# Nanobody contacts on the helices and strand of a YCII-related domain

The nanobody covered a helical stretch, a short loop and the strand that follows it on a YCII-related domain-containing protein from Spirosomataceae. Every structure and binding outcome here was computed, and none was measured.

Target sequence: MTQYAIIANDATDENALERRTAARTEHLENIKKLKASDNFIKAAAMLNDNGDMCGSIMLMQFEDRAAFDQYLASEAYVTQNVWGEIKVQEVKVAPI

Starting nanobody: EVQLVESGGGLVQAGGSLRLSCVASGITSSNNSYAWYRQPPGNERDWVATIIRGNVLYADSVKGRFTVSRDNAKNTLYLQMNSLEPEDTATYYCWDANDKIWGQGTLVTVSS

Predicted complex (target, then binder):
């Protein structure tokens, strides 16, 4: 499998955190399915100076880039406009 | 059913430019994620670029030379290819990640 890091900043409008909160249940349910299919490694929410969630860091793995793109297109934080800027980097996760 | 048709391929000299088009027909959403892939002769299909919600992600090998753009009114995705090299010779495919649909491909040949 090929491993990918997603580093995504939430959108910058005043309603982005509300959309994140509304989407979070679906996001976490989908992660459970991805974990069961061995596609999910780890995730963290990014926090701003006020301690509010303002982005995501995700470590994922897929058979190929096309499978990763299918996941990304269906990601709840994408489809519900939680994320603004998205960076993706192929990575090698240390096996510890 | 969505169908994707690529066009604009052809023969071009090294250092030249070419613009590919991918027209989506059928029922599609302006929010769909699209990608360009290419398959060099005798090799596997390689990722080139992805457009998702206004973000464009590029493979390192094309960054700075290729640009993806989108015309939602025409349901058309573009790949502008500049500073072409012989290594860019491939069949280029458009892919709709949401509908899981590939186009038929368009051949680009870069001669030295």
């Amino acid at each position: 499998m090929t491993q990918y890091a997603i580093i995504a900043n939430d959108a910058t409008d005043e309603n982005a955190l509300e959309r994140r909160t509304a989407a979070r249940t679906e996001h976490l349910e989908n992660i459970k399915k991805l974990k069961a299919s061995d596609n999910f490694i780890k995730a963290a929410a990014m926090l701003n100076d006020n301690g509010d969630m303002c982005g995501s860091i995700m470590l994922m793995q897929f058979e190929d880039r096309a499978a990763f793109d299918q996941y990304l297109a269906s990601e709840a934080y994408v489809t519900q406009n939680v994320w603004g800027e998205i960076k993706v980097q192929e990575v090698k996760v240390a096996p510890i | 059913e969505v169908q994707l048709v690529e066009s604009g391929g052809g023969l071009v000299q090294a250092g030249g430019s070419l613009r590919l088009s991918c027209v989506a027909s059928g029922i599609t959403s302006s929010n769909n994620s699209y990608a360009w892939y290419r398959q060099p002769p005798g090799n596997e299909r390689d990722w080139v670029a992805t457009i998702i919600r206004g973000n464009v992600l590029y493979a390192d090998s094309v960054k700075g030379r290729f640009t993806v753009s989108r015309d939602n009114a025409k349901n058309t995705l573009y790949l502008q290819m500049n500073s072409l090299e012989p290594e860019d010779t491939a069949t280029y495919y458009c892919w709709d990640a949401n509908d899981k649909i590939w186009g038929q491909g368009t051949l680009v040949t870069v001669s030295s």

Numbering is sequential along each chain and follows no antibody scheme. At the start, the binder's framework residues Y37 and W47 met target A66 and R65, while CDR3 lay against target A66, D69 and Q70. CDR2 reached from target D69, past L72, V78 and T79, to the strand spanning G84 to V88. Each design was built from the best one so far, called the working design, and compared with it.

## The helical face and adjoining loop

The first design combined T to H at position 50 with W to L at position 95. Binder T50, in CDR2, had hydrogen-bonded to target D69, and binder W95, in CDR3, had rested on target A66, D69 and Q70. The model suggested that the pair left affinity far lower than before. H50 kept the hydrogen bond, but L95 only grazed target A66, and binder N55 stopped packing against target I86. Losing the broad tryptophan ring was a plausible cause, though the two mutations were not separated.

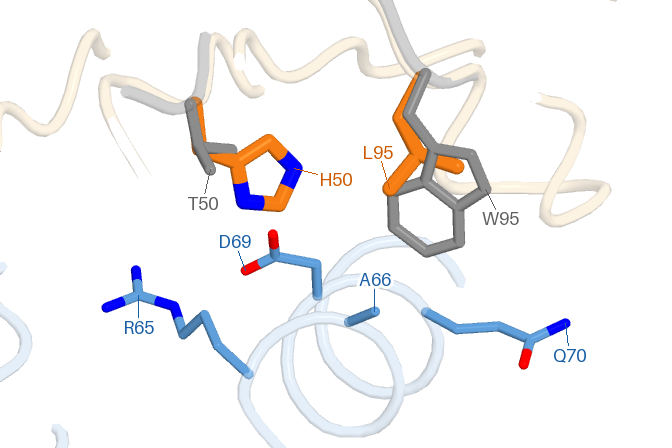
T to H at position 50 and W to L at position 95, with old side chains in gray, new ones in orange and target R65, A66, D69 and Q70 in blue. Here and below, any dashes link polar atoms that lie close in one sampled model; the discussion ignores those that don't recur across predictions.

Next came R to H at position 53 in CDR2. The arginine had lain against target V78 and T79 and hydrogen-bonded to N81 and the T79 backbone. With this mutation, the binder was predicted to end up binding about as well as before, and the starting sequence stayed in place. H53 still reached target V78 and N81 and bonded to the V78 backbone, apparently an even trade.

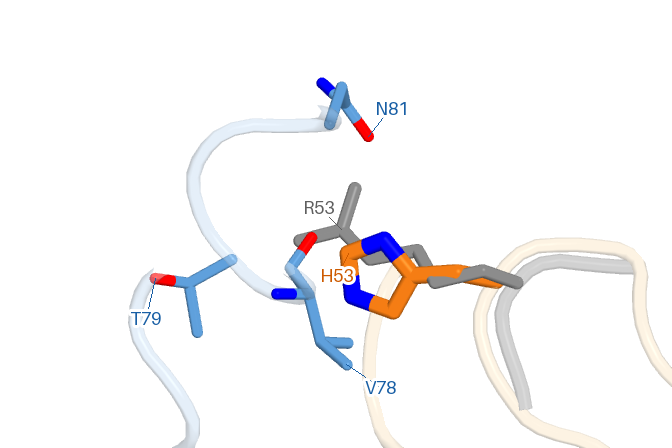
R to H at position 53, beside target V78, T79 and N81.

## CDR2 near the strand

The mutation L to Y at position 57 replaced a leucine that had leaned on target V88. Binding-wise, the variant was predicted to be severely impaired, and it was dropped. No reliable pose emerged, so contacts could not explain the result. One possibility is that the tyrosine hydroxyl was poorly suited to this nonpolar spot.

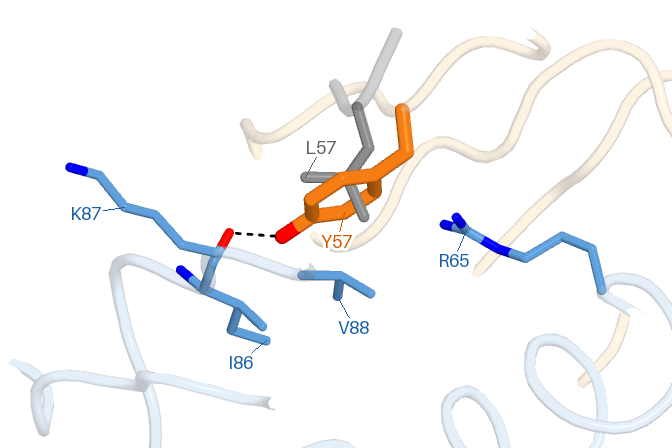
L to Y at position 57, with target R65, I86, K87 and V88.

Another design made G to R at position 54, where glycine had no consistent contact with the target. Here, predicted binding improved, and R54 entered the working design. The arginine found no lasting partner either, which left the gain unexplained by contacts. Replacing a flexible glycine may have steadied CDR2.

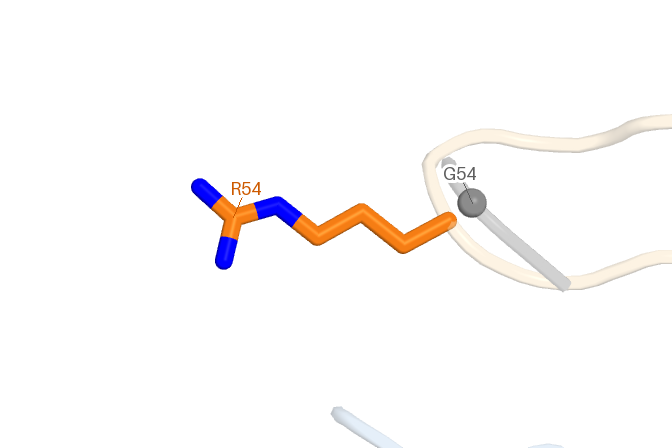
G to R at position 54, with no target residue near enough to draw.

## The helical stretch toward the loop

In CDR3, N to L at position 98 changed a residue that had only brushed target A73. The model suggested that this left affinity lower than before, so N98 stayed. The leucine settled against target A73 and S74, yet the added contact brought no benefit. A polar side chain may have suited this edge of the interface better.

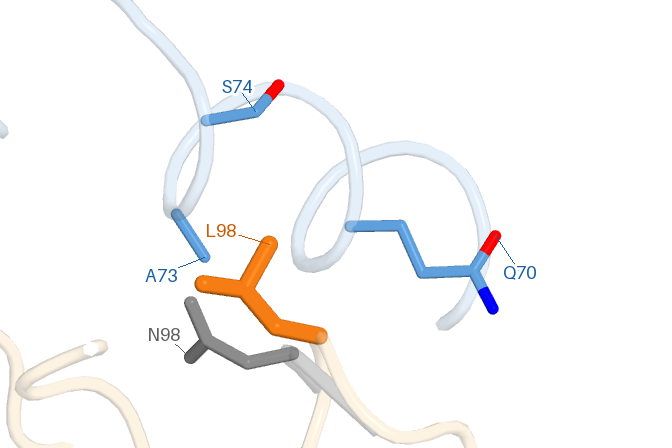
N to L at position 98, near target Q70, A73 and S74.

The mutation R to K at position 53 again replaced the arginine that met target V78, T79 and N81. As for the lysine variant, it ended up binding about as well as before in the prediction and was not adopted. K53 held on to target V78 and N81 but lost T79, suggesting that the T79 contacts mattered little.

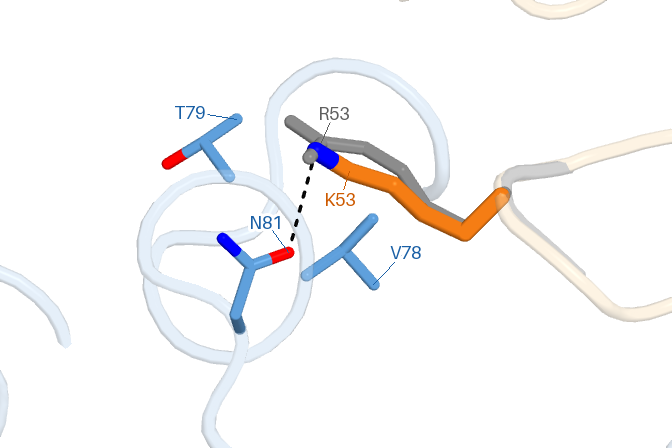
R to K at position 53, beside target V78, T79 and N81.

## The strand from G84 to V88 of the target

One design paired R to G at position 54 with N to Y at position 55. Binder R54 had no regular partner, whereas N55 had hydrogen-bonded to the backbone of target G84 and I86 and rested on E85 and I86. In computed binding, the variant was greatly impaired, and it was discarded. It gave no dependable pose. Undoing the earlier gain probably contributed, but this design could not apportion the loss.

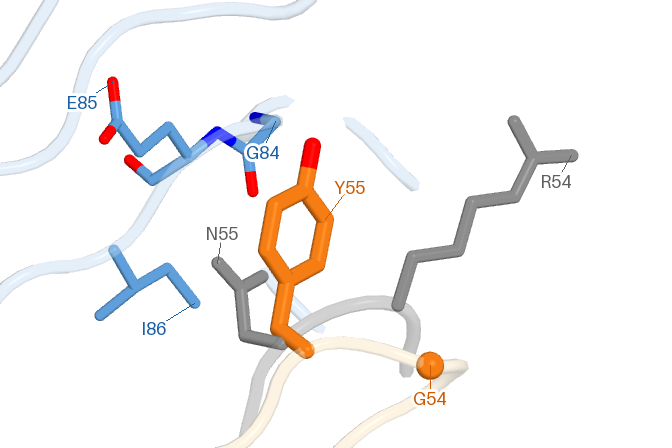
R to G at position 54 and N to Y at position 55, laid onto the earlier design's pose beside target G84, E85 and I86.

The following design made N to Y at position 55 alone, removing the same strand-bonded asparagine while retaining R54. Predicted binding suffered badly, and the working design stood. Y55 lay on target G84 and I86, and both it and binder R54 bonded to the backbone of target W83. However, the asparagine's hydrogen bonds were gone, binder I52 left target V78, and binder R53 lost its bond to target N81. The new contacts seemingly did not repay these losses.

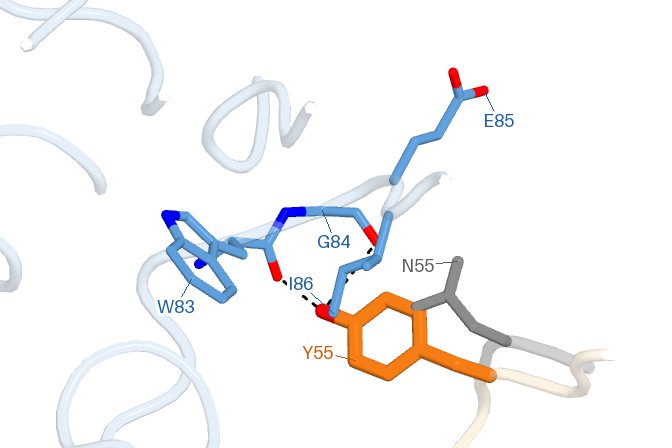
N to Y at position 55, with target W83, G84, E85 and I86.

Then N to F at position 55 was combined with L to F at position 57. Between them, the old residues had contacted target G84, E85, I86 and V88. The model suggested that the pair left affinity higher than before, and both were carried forward. F55 covered target G84, E85 and I86, while F57 bridged target L72, I86 and V88. Binder R54 bonded to the backbone of target W83, and binder I52 shifted from target V78 to A73. Binder Y37 lost packing against target A66, and binder R53 lost its bond to the target T79 backbone. The two rings probably supplied enough nonpolar packing to outweigh the lost hydrogen bonds.

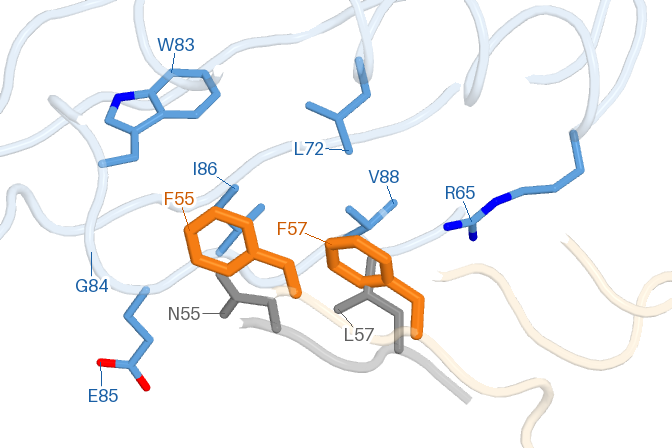
N to F at position 55 and L to F at position 57, among target residues including L72, G84, E85, I86 and V88.

The mutation F to L at position 57 restored leucine where the ring had spanned target L72, I86 and V88. With this change, the binder was predicted to end up binding far worse, so F57 was retained. L57 only skimmed those residues and target R65, although binder F55 gained contact with target W83. Alongside F55, the larger side chain appeared necessary to fill the space between helix and strand.

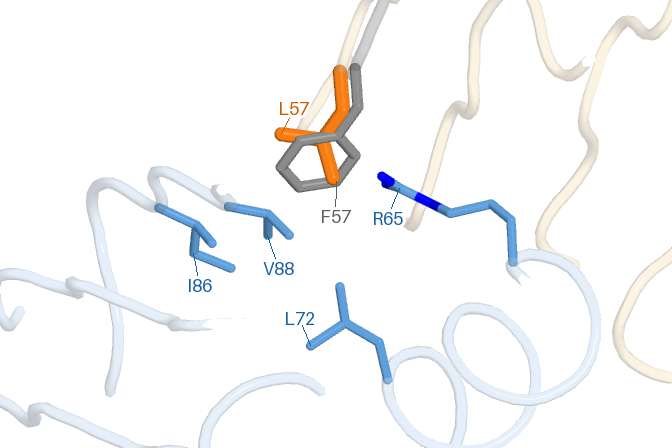
F to L at position 57, facing target R65, L72, I86 and V88.

The neighbouring ring, which had covered target G84, E85 and I86, was changed by F to I at position 55. Binding-wise, the modelled variant was heavily impaired, and F55 stayed. I55 packed against target I86 alone. Binder R54 lost its bond to target W83, while binder R53 regained one to the target T79 backbone. A branched side chain probably could not lie along the strand as a flat ring did.

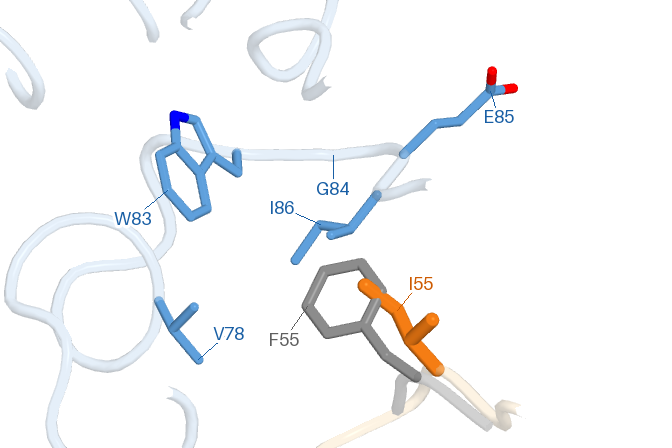
F to I at position 55, with target V78, W83, G84, E85 and I86.

## CDR3 over target Q70

The mutation K to D at position 100 reversed the charge of a residue that had rested on target Q70. On this change, computed binding improved, and D100 joined the working design. The aspartate hardly reached target Q70, so direct contacts did not account for the gain. Altered charge balance or CDR3 shape might have been responsible.

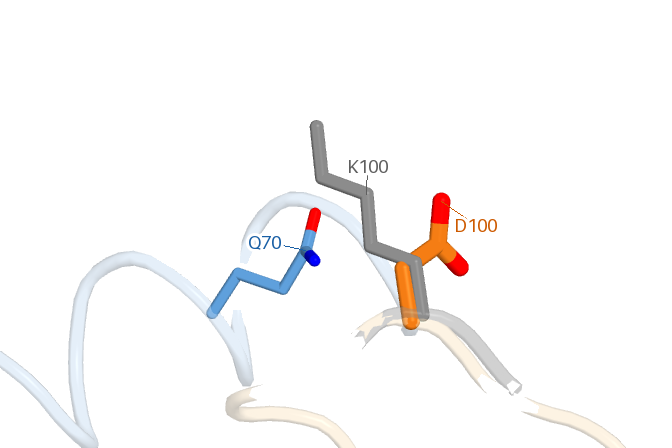
K to D at position 100, near target Q70.

Next, W to N at position 95 removed the ring then lying on target A66 and Q70. The model suggested that this left affinity lower than before, and W95 was kept. N95 made no persistent contact. A backbone hydrogen bond to target Q70 passed from binder A97 to N98, and binder R53 picked up target V78. As with leucine earlier, the smaller residue probably left the helix poorly covered.

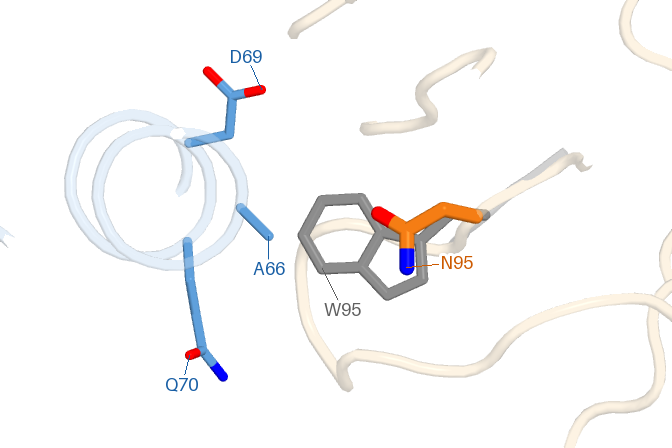
W to N at position 95, with target A66, D69 and Q70.

## The rim around target A73 and T79

The mutation R to G at position 53 removed a side chain that by then packed only against target T79. The binder was expected to end up binding about as well as before, and the working design did not change. Glycine had no stable contact, which implied that this side chain contributed little.

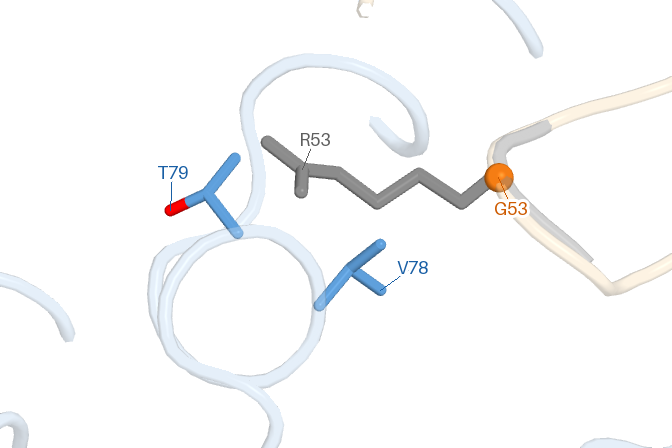
R to G at position 53, beside target V78 and T79.

In CDR1, S to D at position 33 replaced a serine in faint contact with target A73. In terms of predicted binding, the variant was essentially unchanged, and it was not taken up. D33 sat more fully on target A73, and binder I52 and W95 gained packing against target D69. These additions were apparently minor, or offset by the cost of partly burying a charge.

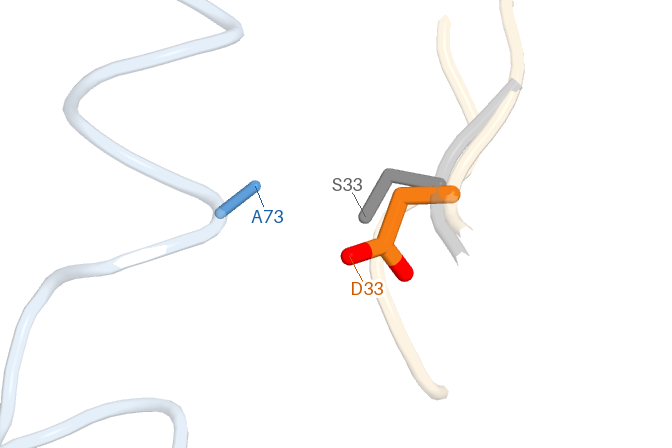
S to D at position 33, next to target A73.

The mutation R to H at position 53 was repeated in the current working design, where arginine touched target T79. Modelled binding was largely unaffected, and R53 remained. H53 met target V78 and T79 and bonded to the A73 backbone, while binder I52 and W95 gained contact with target D69. The position seemed tolerant whether contacts were added or removed.

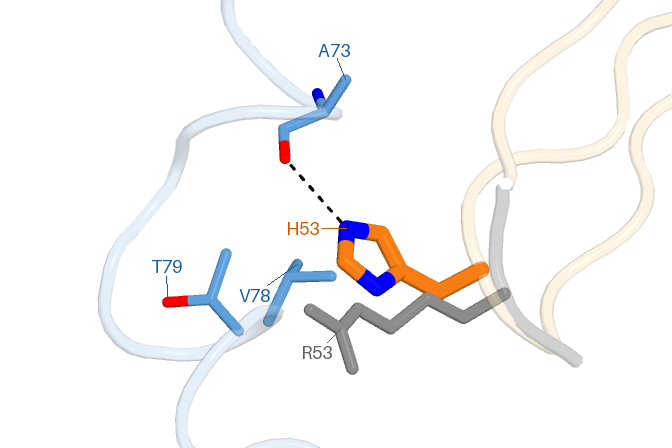
R to H at position 53, with target A73, V78 and T79.

## The whole interface

The best design carried G to R at position 54, N to F at position 55, L to F at position 57 and K to D at position 100. It was predicted to bind far better than the start, with a confidently modelled interface.

Final nanobody: EVQLVESGGGLVQAGGSLRLSCVASGITSSNNSYAWYRQPPGNERDWVATIIRRFVFYADSVKGRFTVSRDNAKNTLYLQMNSLEPEDTATYYCWDANDDIWGQGTLVTVSS

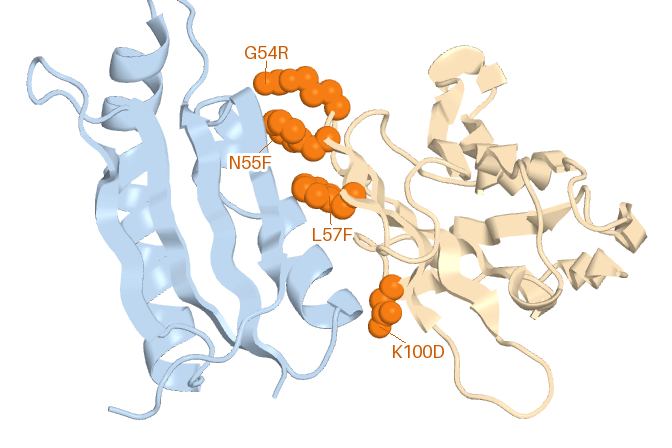
The final complex, with the target in pale blue, the binder in pale orange and side chains that differ from the start as orange spheres.

The predictions favored aromatic packing at both ends of the site: binder F55 along target G84 to I86, binder F57 across target L72, I86 and V88, and binder W95 on target A66 and Q70. Binder Y37, W47, T50, I52 and A97 supplied supporting contacts on the helical surface. The predictions also preferred arginine at binder position 54 and aspartate at 100, for less clear reasons, while 53 accepted every replacement tried and 33 accepted aspartate. The changes to avoid, on this evidence, were smaller residues in place of the three rings, leucine at 98, and tyrosine at 55 or 57, though tyrosine was never tried with phenylalanine at the other position.